# Mutating a minibinder against the molybdopterin synthase sulfur carrier subunit

The target is the molybdopterin synthase sulfur carrier subunit from Rhodospirillales.

Target sequence: MMKVTVKLIAMDPFAPPGFDGNGVGAFTLADGASLEDLITQLKLPDGIGEAYMTMLNEDAVPIAGRADVPLSDGDEITVFPAIKGGR

Starting binder sequence: SPEERRRLYRRIRRRYPREDRREGLERLRRLLREGRLTAEEMEAHIVRYGVPPRRMVRVVERFYEGAPLEELLEILDEEEE

Predicted starting complex, target first:
């Protein structure tokens, strides 16, 4: 089992369970889990899910590549939405 | 491993078409002014053109916090090589 930290940017009213008031949550994954496995586990709201990006530590990970990126214990994942004209 | 991740990122970068970096940055500024910066456009600017990922996160964060466009553009104009 490994543990990772996730931070959600600009998603506070729509954050799923498991995140604190700052948008930060800690999650446990099976060894060998990918970034896509983590994202699926988070159950992000559909209304913003297709329009967000992920950063693994200091590197952005393209949506299409998430399944190919293995996670390690202590990784930090940042999730942030696209910029849309609605404020 | 770090080496495996670098190899993976190199492979991922090949998915983005070759494009003039100057034109890409101008497109990023235009999309930001219009409020239409999609995830794919952010990926292209970070992965292909070298915009630091944390800079893009900061732009998004400030945008949704209500910062004026001028601040967002200043964040994007911070040093690039």
């Amino acid at each position: 089992m490994m543990k990772v930290t996730v931070k959600l940017i600009a998603m506070d009213p729509f954050a799923p369970p498991g995140f604190d008031g700052n948008g930060v949550g800690a999650f446990t994954l099976a060894d060998g889990a990918s970034l896509e496995d983590l994202i699926t586990q988070l159950k992000l709201p559909d209304g913003i899910g297709e329009a967000y990006m992920t950063m693994l530590n200091e590197d952005a990970v393209p949506i299409a590549g998430r399944a190919d990126v293995p996670l390690s214990d202590g990784d930090e994942i940042t999730v942030f939405p696209a910029i849309k004209g609605g404020r | 491993s770090p080496e495996e991740r670098r190899r993976l990122y190199r492979r991922i970068r090949r998915r983005y078409p070759r494009e003039d970096r100057r034109e890409g940055l101008e497109r990023l500024r235009r999309l930001l002014r219009e409020g239409r910066l999609t995830a794919e456009e952010m990926e292209a600017h970070i992965v292909r053109y070298g915009v630091p990922p944390r800079r893009m996160v900061r732009v998004v964060e400030r945008f949704y916090e209500g910062a004026p466009l001028e601040e967002l553009l200043e964040i994007l104009d911070e040093e690039e090589e």

Every structure and binding effect described here is computed, not measured.

## Step 1: Ala39→Ile, Glu43→Lys

The starting binder is our first reference. In its helix 3, Ala39 and Glu43 both touch target Met53, and Glu43 also contacts target Pro62 and hydrogen-bonds to the target's Ile63 backbone.

The pair is predicted to destabilize the complex and is dropped. Ile39 reaches more of the target, but Lys43 loses the hydrogen bond and most of its contact, which may outweigh that gain.

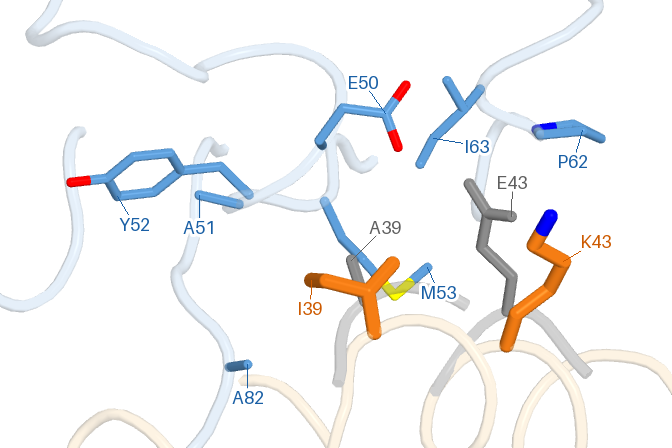
Ala39→Ile and Glu43→Lys near target Met53, Pro62 and Ile63, with old side chains gray, new ones orange and target residues blue. Each close-up shows one of several predicted models, with close polar atoms joined by dashes; the text counts only contacts that most of the models share.

## Step 2: Val57→Gln

Val57, in binder helix 4, rests against target Ile9, Met55 and Phe80.

This variant is predicted to bind more tightly and becomes the reference. Gln57 keeps target Ile9 and Phe80, while binder Met56 gains contact with Phe80. Neighboring residues may settle better, though glutamine's own contacts don't explain the gain.

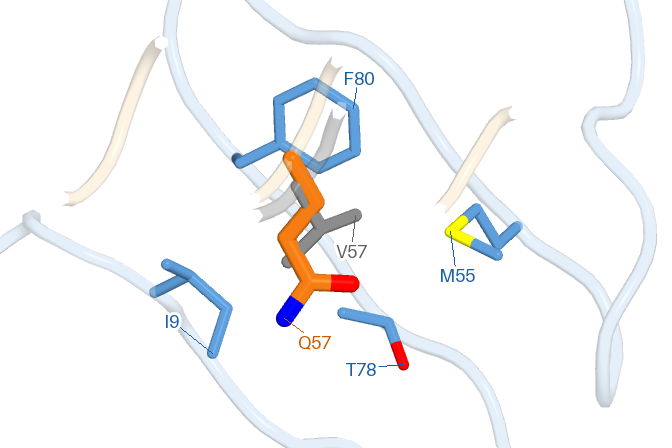
Val57→Gln beside target Ile9, Met55 and Phe80.

## Step 3: Arg36→Ile, Glu40→Leu, Ile46→Val, Tyr64→Leu

Binder Arg36 and Glu40 only graze the target, and Ile46 touches target Ala60. Tyr64, in helix 4, lies against target Ala10, Pro81 and Ile83 and hydrogen-bonds to the nearby target backbone.

The set is predicted to destabilize the complex greatly, so the reference stays. The variant cannot be placed reliably on the target. Leucine lacks tyrosine's ring and hydroxyl, a plausible cause, but the other mutations may contribute.

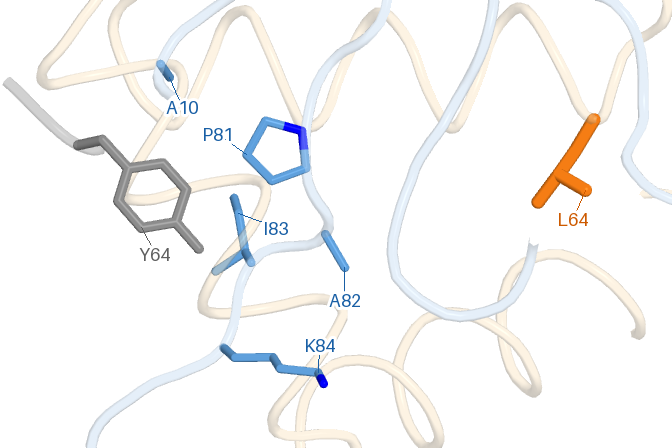
Tyr64→Leu, overlaid on the reference pose, near target Ala10, Pro81 and Ile83.

## Step 4: Arg5→Val, Phe63→Tyr

Arg5, in binder helix 1, forms a salt bridge with target Asp59. Phe63, in helix 4, touches target Ile83.

Tighter binding is predicted, and both mutations carry forward. Val5 still touches Asp59, while Tyr63 keeps Ile83 and adds target Arg87. A ring with a polar tip may suit this mix of greasy and charged neighbors, though neither mutation is tested alone.

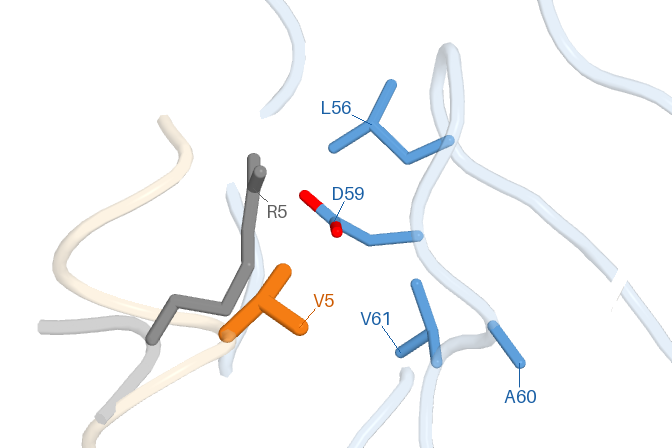
Arg5→Val near target Leu56 and Asp59.

## Step 5: Leu8→Val, Ala39→Tyr, Val47→Phe, Pro53→Ala

Binder Leu8 touches target Pro62 and Gly65, Ala39 meets target Tyr52 and Met53, and Pro53 sits on target Met55 and Ala60. Binder Val47 has no lasting contact.

Together, the mutations are predicted to stabilize the complex, giving a new reference. Tyr39 spreads across target Ala51, Tyr52, Met53 and Ile63, with hydrogen bonds to target Glu50 and the Ile63 backbone. Phe47 reaches target Ala60 and Pro62, Val8 shifts to target Asp68 and Val69, and Ala53 keeps proline's partners. The added rings probably help by covering nonpolar surface.

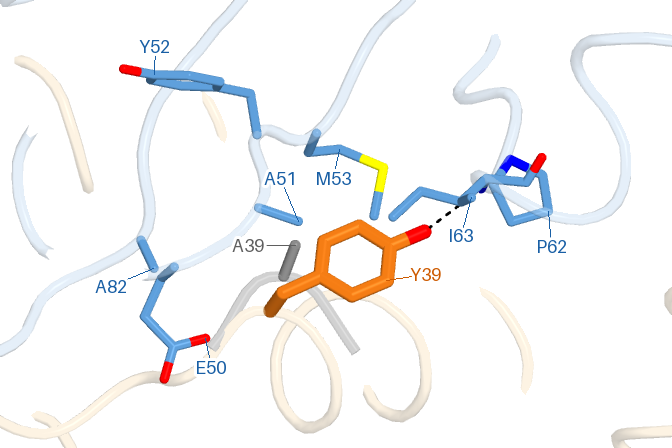
Ala39→Tyr among target Glu50, Tyr52, Met53 and Ile63.

## Step 6: Glu4→Ala, Arg36→Met, Glu79→Pro

Glu4, in binder helix 1, touches target Pro70. In the binder's loops, Arg36 skims target Ile83 and Glu79 has no stable partner.

The resulting design is predicted to bind more tightly and takes over as the reference. Met36 lies against target Lys84, while Ala4 makes little contact and Pro79 none that lasts. Removing a positive charge beside that lysine may help.

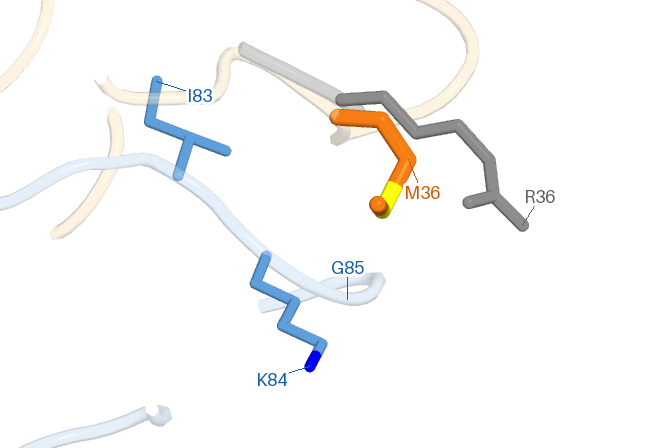
Arg36→Met beside target Ile83, Lys84 and Gly85.

## Step 7: Tyr39→Glu, Ile46→Leu, Glu61→Leu

Binder Tyr39 covers the target patch around Tyr52 and Ile63. Ile46 touches target Met53 and Ala60, and Glu61 touches target Ile9.

Much weaker binding is predicted, and the set is discarded. Leu61 keeps its contact, but Leu46 loosens and Glu39 holds only target Glu50 and Ala51. Trading a broad ring for an acid next to another acid is a likely cost.

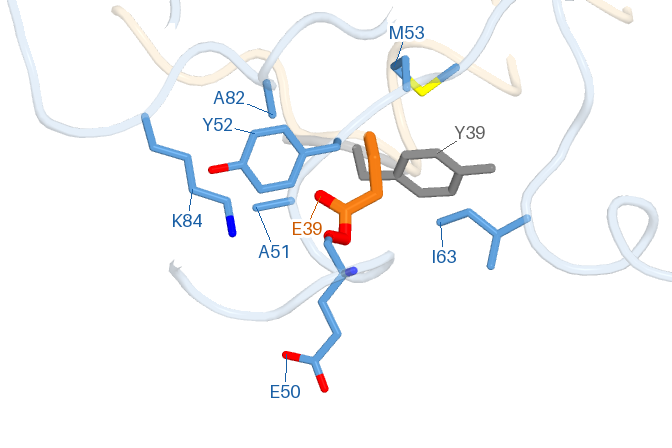
Tyr39→Glu near target Glu50, Ala51 and Ile63.

## Step 8: Ser1→Val, Leu37→Met, Tyr63→Glu, Pro68→Gln

Binder Leu37 and Tyr63 both press against target Ile83, and Leu37 also pairs with its backbone. Binder Ser1 and Pro68 are marginal to the interface.

This combination is predicted to destabilize the complex severely and is not kept. No dependable pose emerges, so disrupted packing around target Ile83 is only a guess at the cause.

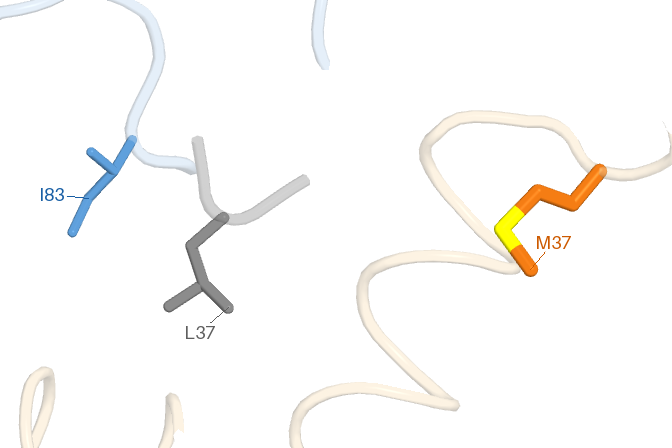
Leu37→Met, overlaid on the reference pose, beside target Ile83.

## Step 9: Met42→Ala, Tyr63→Phe

From binder helix 3, Met42 reaches target Met53, Phe80, Pro81 and Ala82. Tyr63 rests on target Ile83.

The variant is predicted to bind far more weakly, leaving the reference in place. Phe63 still touches Ile83, but Ala42 retains only target Met53. Alanine probably leaves a hollow where methionine fills the hydrophobic interface.

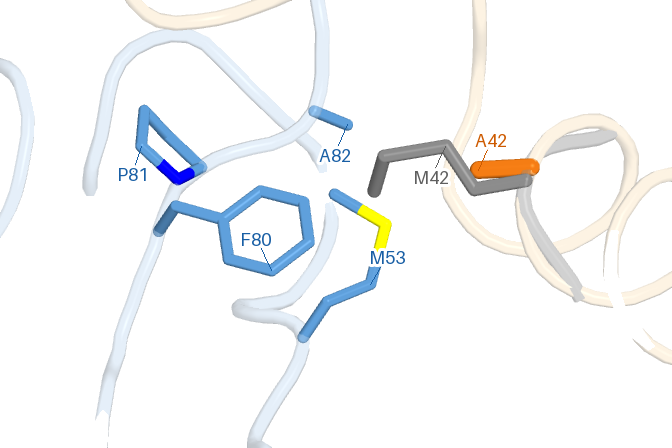
Met42→Ala among target Met53, Phe80, Pro81 and Ala82.

## Step 10: Leu73→Phe, Glu80→Asp

Neither Leu73, in binder helix 5, nor Glu80, in the binder's tail, contacts the target consistently.

The mutations are predicted to stabilize the complex, and both join the reference. The new residues also stay off the interface. Binder Ser1 gains a backbone hydrogen bond with target Pro70, but the contacts offer no direct explanation.

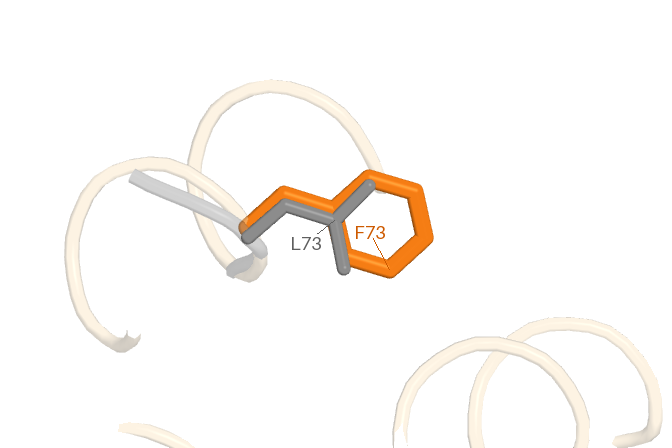
Leu73→Phe, with no target residue close enough to draw.

## Step 11: Met36→Arg, Tyr39→Arg, Met56→Phe, Val60→Leu

Binder Met36 touches target Lys84, and Tyr39 covers the target's Tyr52 patch. In helix 4, Met56 and Val60 share target Phe80, with Val60 extending to target Pro81 and Ile83.

A large destabilization is predicted, so none is retained. Phe56 and Leu60 keep the same partners, but Arg36 loosens, and Arg39 loses target Ala51 and Met53 while approaching target Arg66. Lost packing and charge repulsion may both matter.

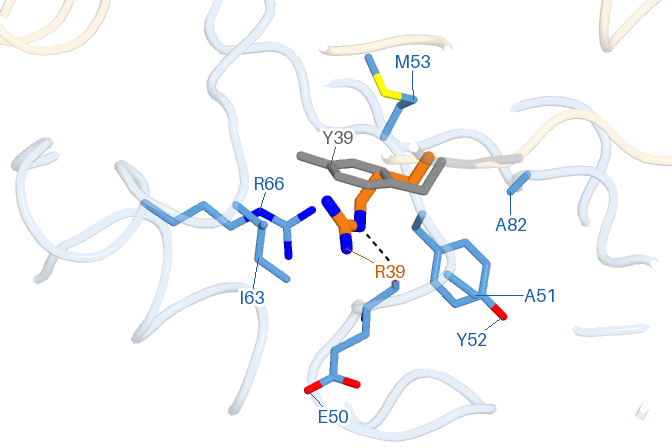
Tyr39→Arg near target Tyr52, Ile63 and Arg66.

## Step 12: Arg54→Val, Tyr63→Glu

Arg54, in binder helix 4, lies on target Met55, forms a salt bridge with target Glu58, and hydrogen-bonds to target Thr78 and the Asn57 backbone. Tyr63 touches target Ile83 and Arg87.

This design is predicted to bind much more weakly and is set aside. Val54 merely touches Glu58. Glu63 gains a salt bridge with Arg87, apparently too little to offset losing arginine's polar network and tyrosine's ring.

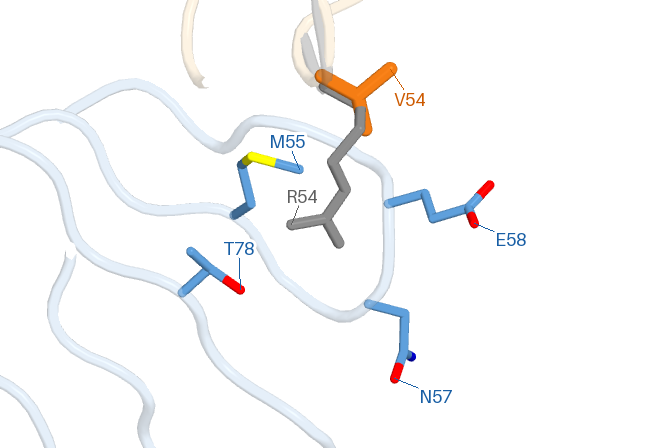
Arg54→Val near target Met55, Asn57, Glu58 and Thr78.

## Step 13: Tyr39→Ile, Tyr63→Gln

Binder Tyr39 spans the patch between target Glu50 and Ile63, while Tyr63 meets target Ile83 and Arg87.

Replacing both rings is predicted to destabilize the complex strongly, and the reference stands. Gln63 keeps Ile83 and bonds to the target's Lys84 backbone. Ile39 still covers target Tyr52 and Met53 but loses Glu50 and Ile63, suggesting that hydrophobicity alone cannot replace tyrosine's reach and hydrogen bonding.

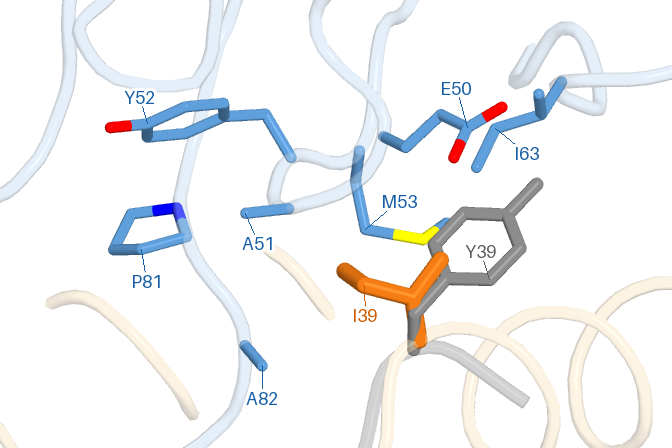
Tyr39→Ile near target Tyr52, Met53, Ile63 and Ala82.

## Step 14: Val8→Phe, Arg11→His, Ile46→Phe

In this reference, binder Val8 touches target Pro62 and Gly65. Arg11 forms a salt bridge with target Asp68 and bonds to the target's Ala64 backbone. Ile46 meets target Met53 and Ala60.

The prediction is far weaker binding, so the mutations are dropped. His11 loses arginine's contacts, plausibly because it is shorter and mostly uncharged. Both phenylalanines keep the old partners, and Phe46 adds target Phe80, though their bulk could crowd the interface.

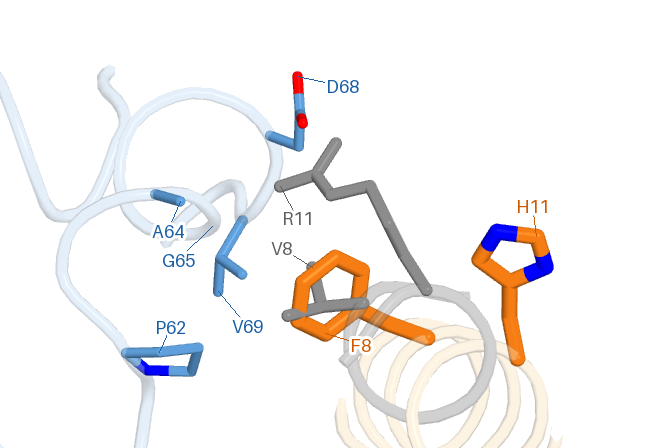
Val8→Phe and Arg11→His near target Pro62, Ala64, Gly65 and Asp68.

## Step 15: Pro68→Gln

Pro68, in a binder loop, only brushes target Arg87.

Predicted binding is essentially unchanged, and the reference keeps proline. Gln68 is just as peripheral, which suggests that the loss in step 8 comes from the other mutations there.

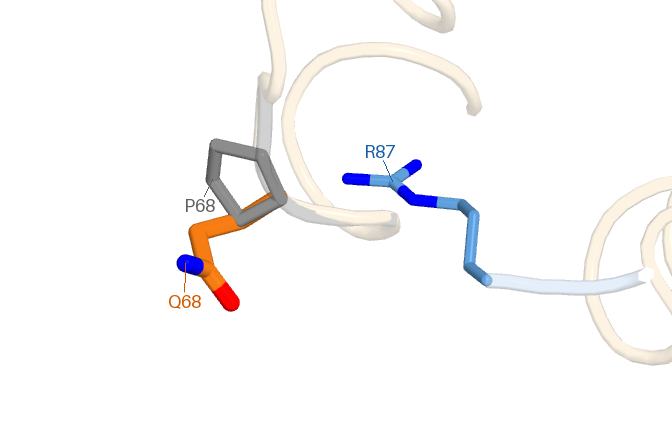
Pro68→Gln near target Arg87.

## Step 16: Leu37→Phe, Ala53→Ile

Binder Leu37 holds target Ile83 through side chain and backbone. Ala53, in helix 4, sits against target Met55 and Ala60.

The pair is predicted to destabilize the complex substantially and is rejected. Phe37 keeps leucine's contacts and Ile53 adds target Met53 and Phe80, but other binder residues lose contacts with target Glu50 and Lys84. The extra bulk may push the binder's loop out of position.

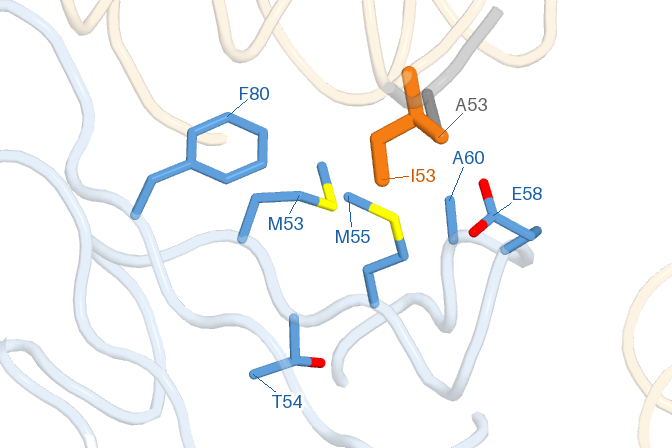
Ala53→Ile among target Met53, Met55, Ala60 and Phe80.

## The resulting design

The best design is the reference from step 10, combining the mutations of steps 2, 4, 5, 6 and 10. It is predicted to bind far more tightly than the starting binder, with a confidently modelled interface.

Final sequence: SPEAVRRVYRRIRRRYPREDRREGLERLRRLLREGMLTYEEMEAHIFRYGVPARRMQRVVERYYEGAPLEELFEILDEPDE

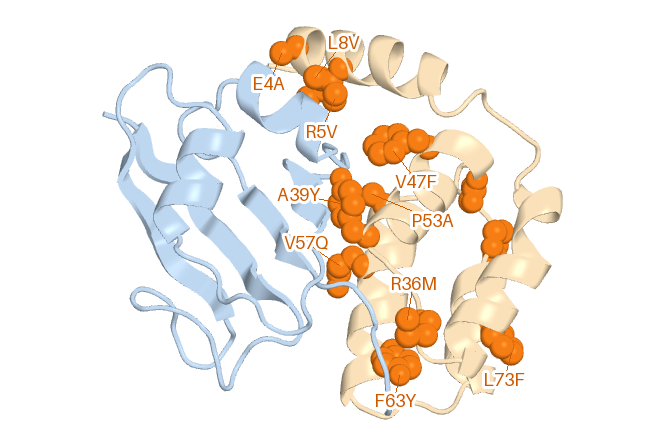
The whole final complex, with the target pale blue, the binder pale orange and side chains that differ from the start as orange spheres.

## What this target wants from a binder

The predictions favor a hydrophobic center over target Met53, Ala60, Pro62 and Phe80, supplied by binder Met42, Ile46, Phe47 and Val60, with Gln57 alongside. Tyrosine appears to suit binder position 39 by combining broad packing with hydrogen bonds. Around target Ile83, the favored arrangement is binder Leu37, with its backbone pairing, plus Tyr63 and Tyr64. At the edges, binder Arg11 and Arg54 meet target Asp68 and Glu58, while uncharged Met36 lies beside target Lys84.

On the binder, the predictions argue against charge at position 39, shrinking Met42, replacing Ile46, removing the interface tyrosines or arginines, and adding bulk at positions 37 and 53. Most of these mutations come in groups, so each position's share is an inference.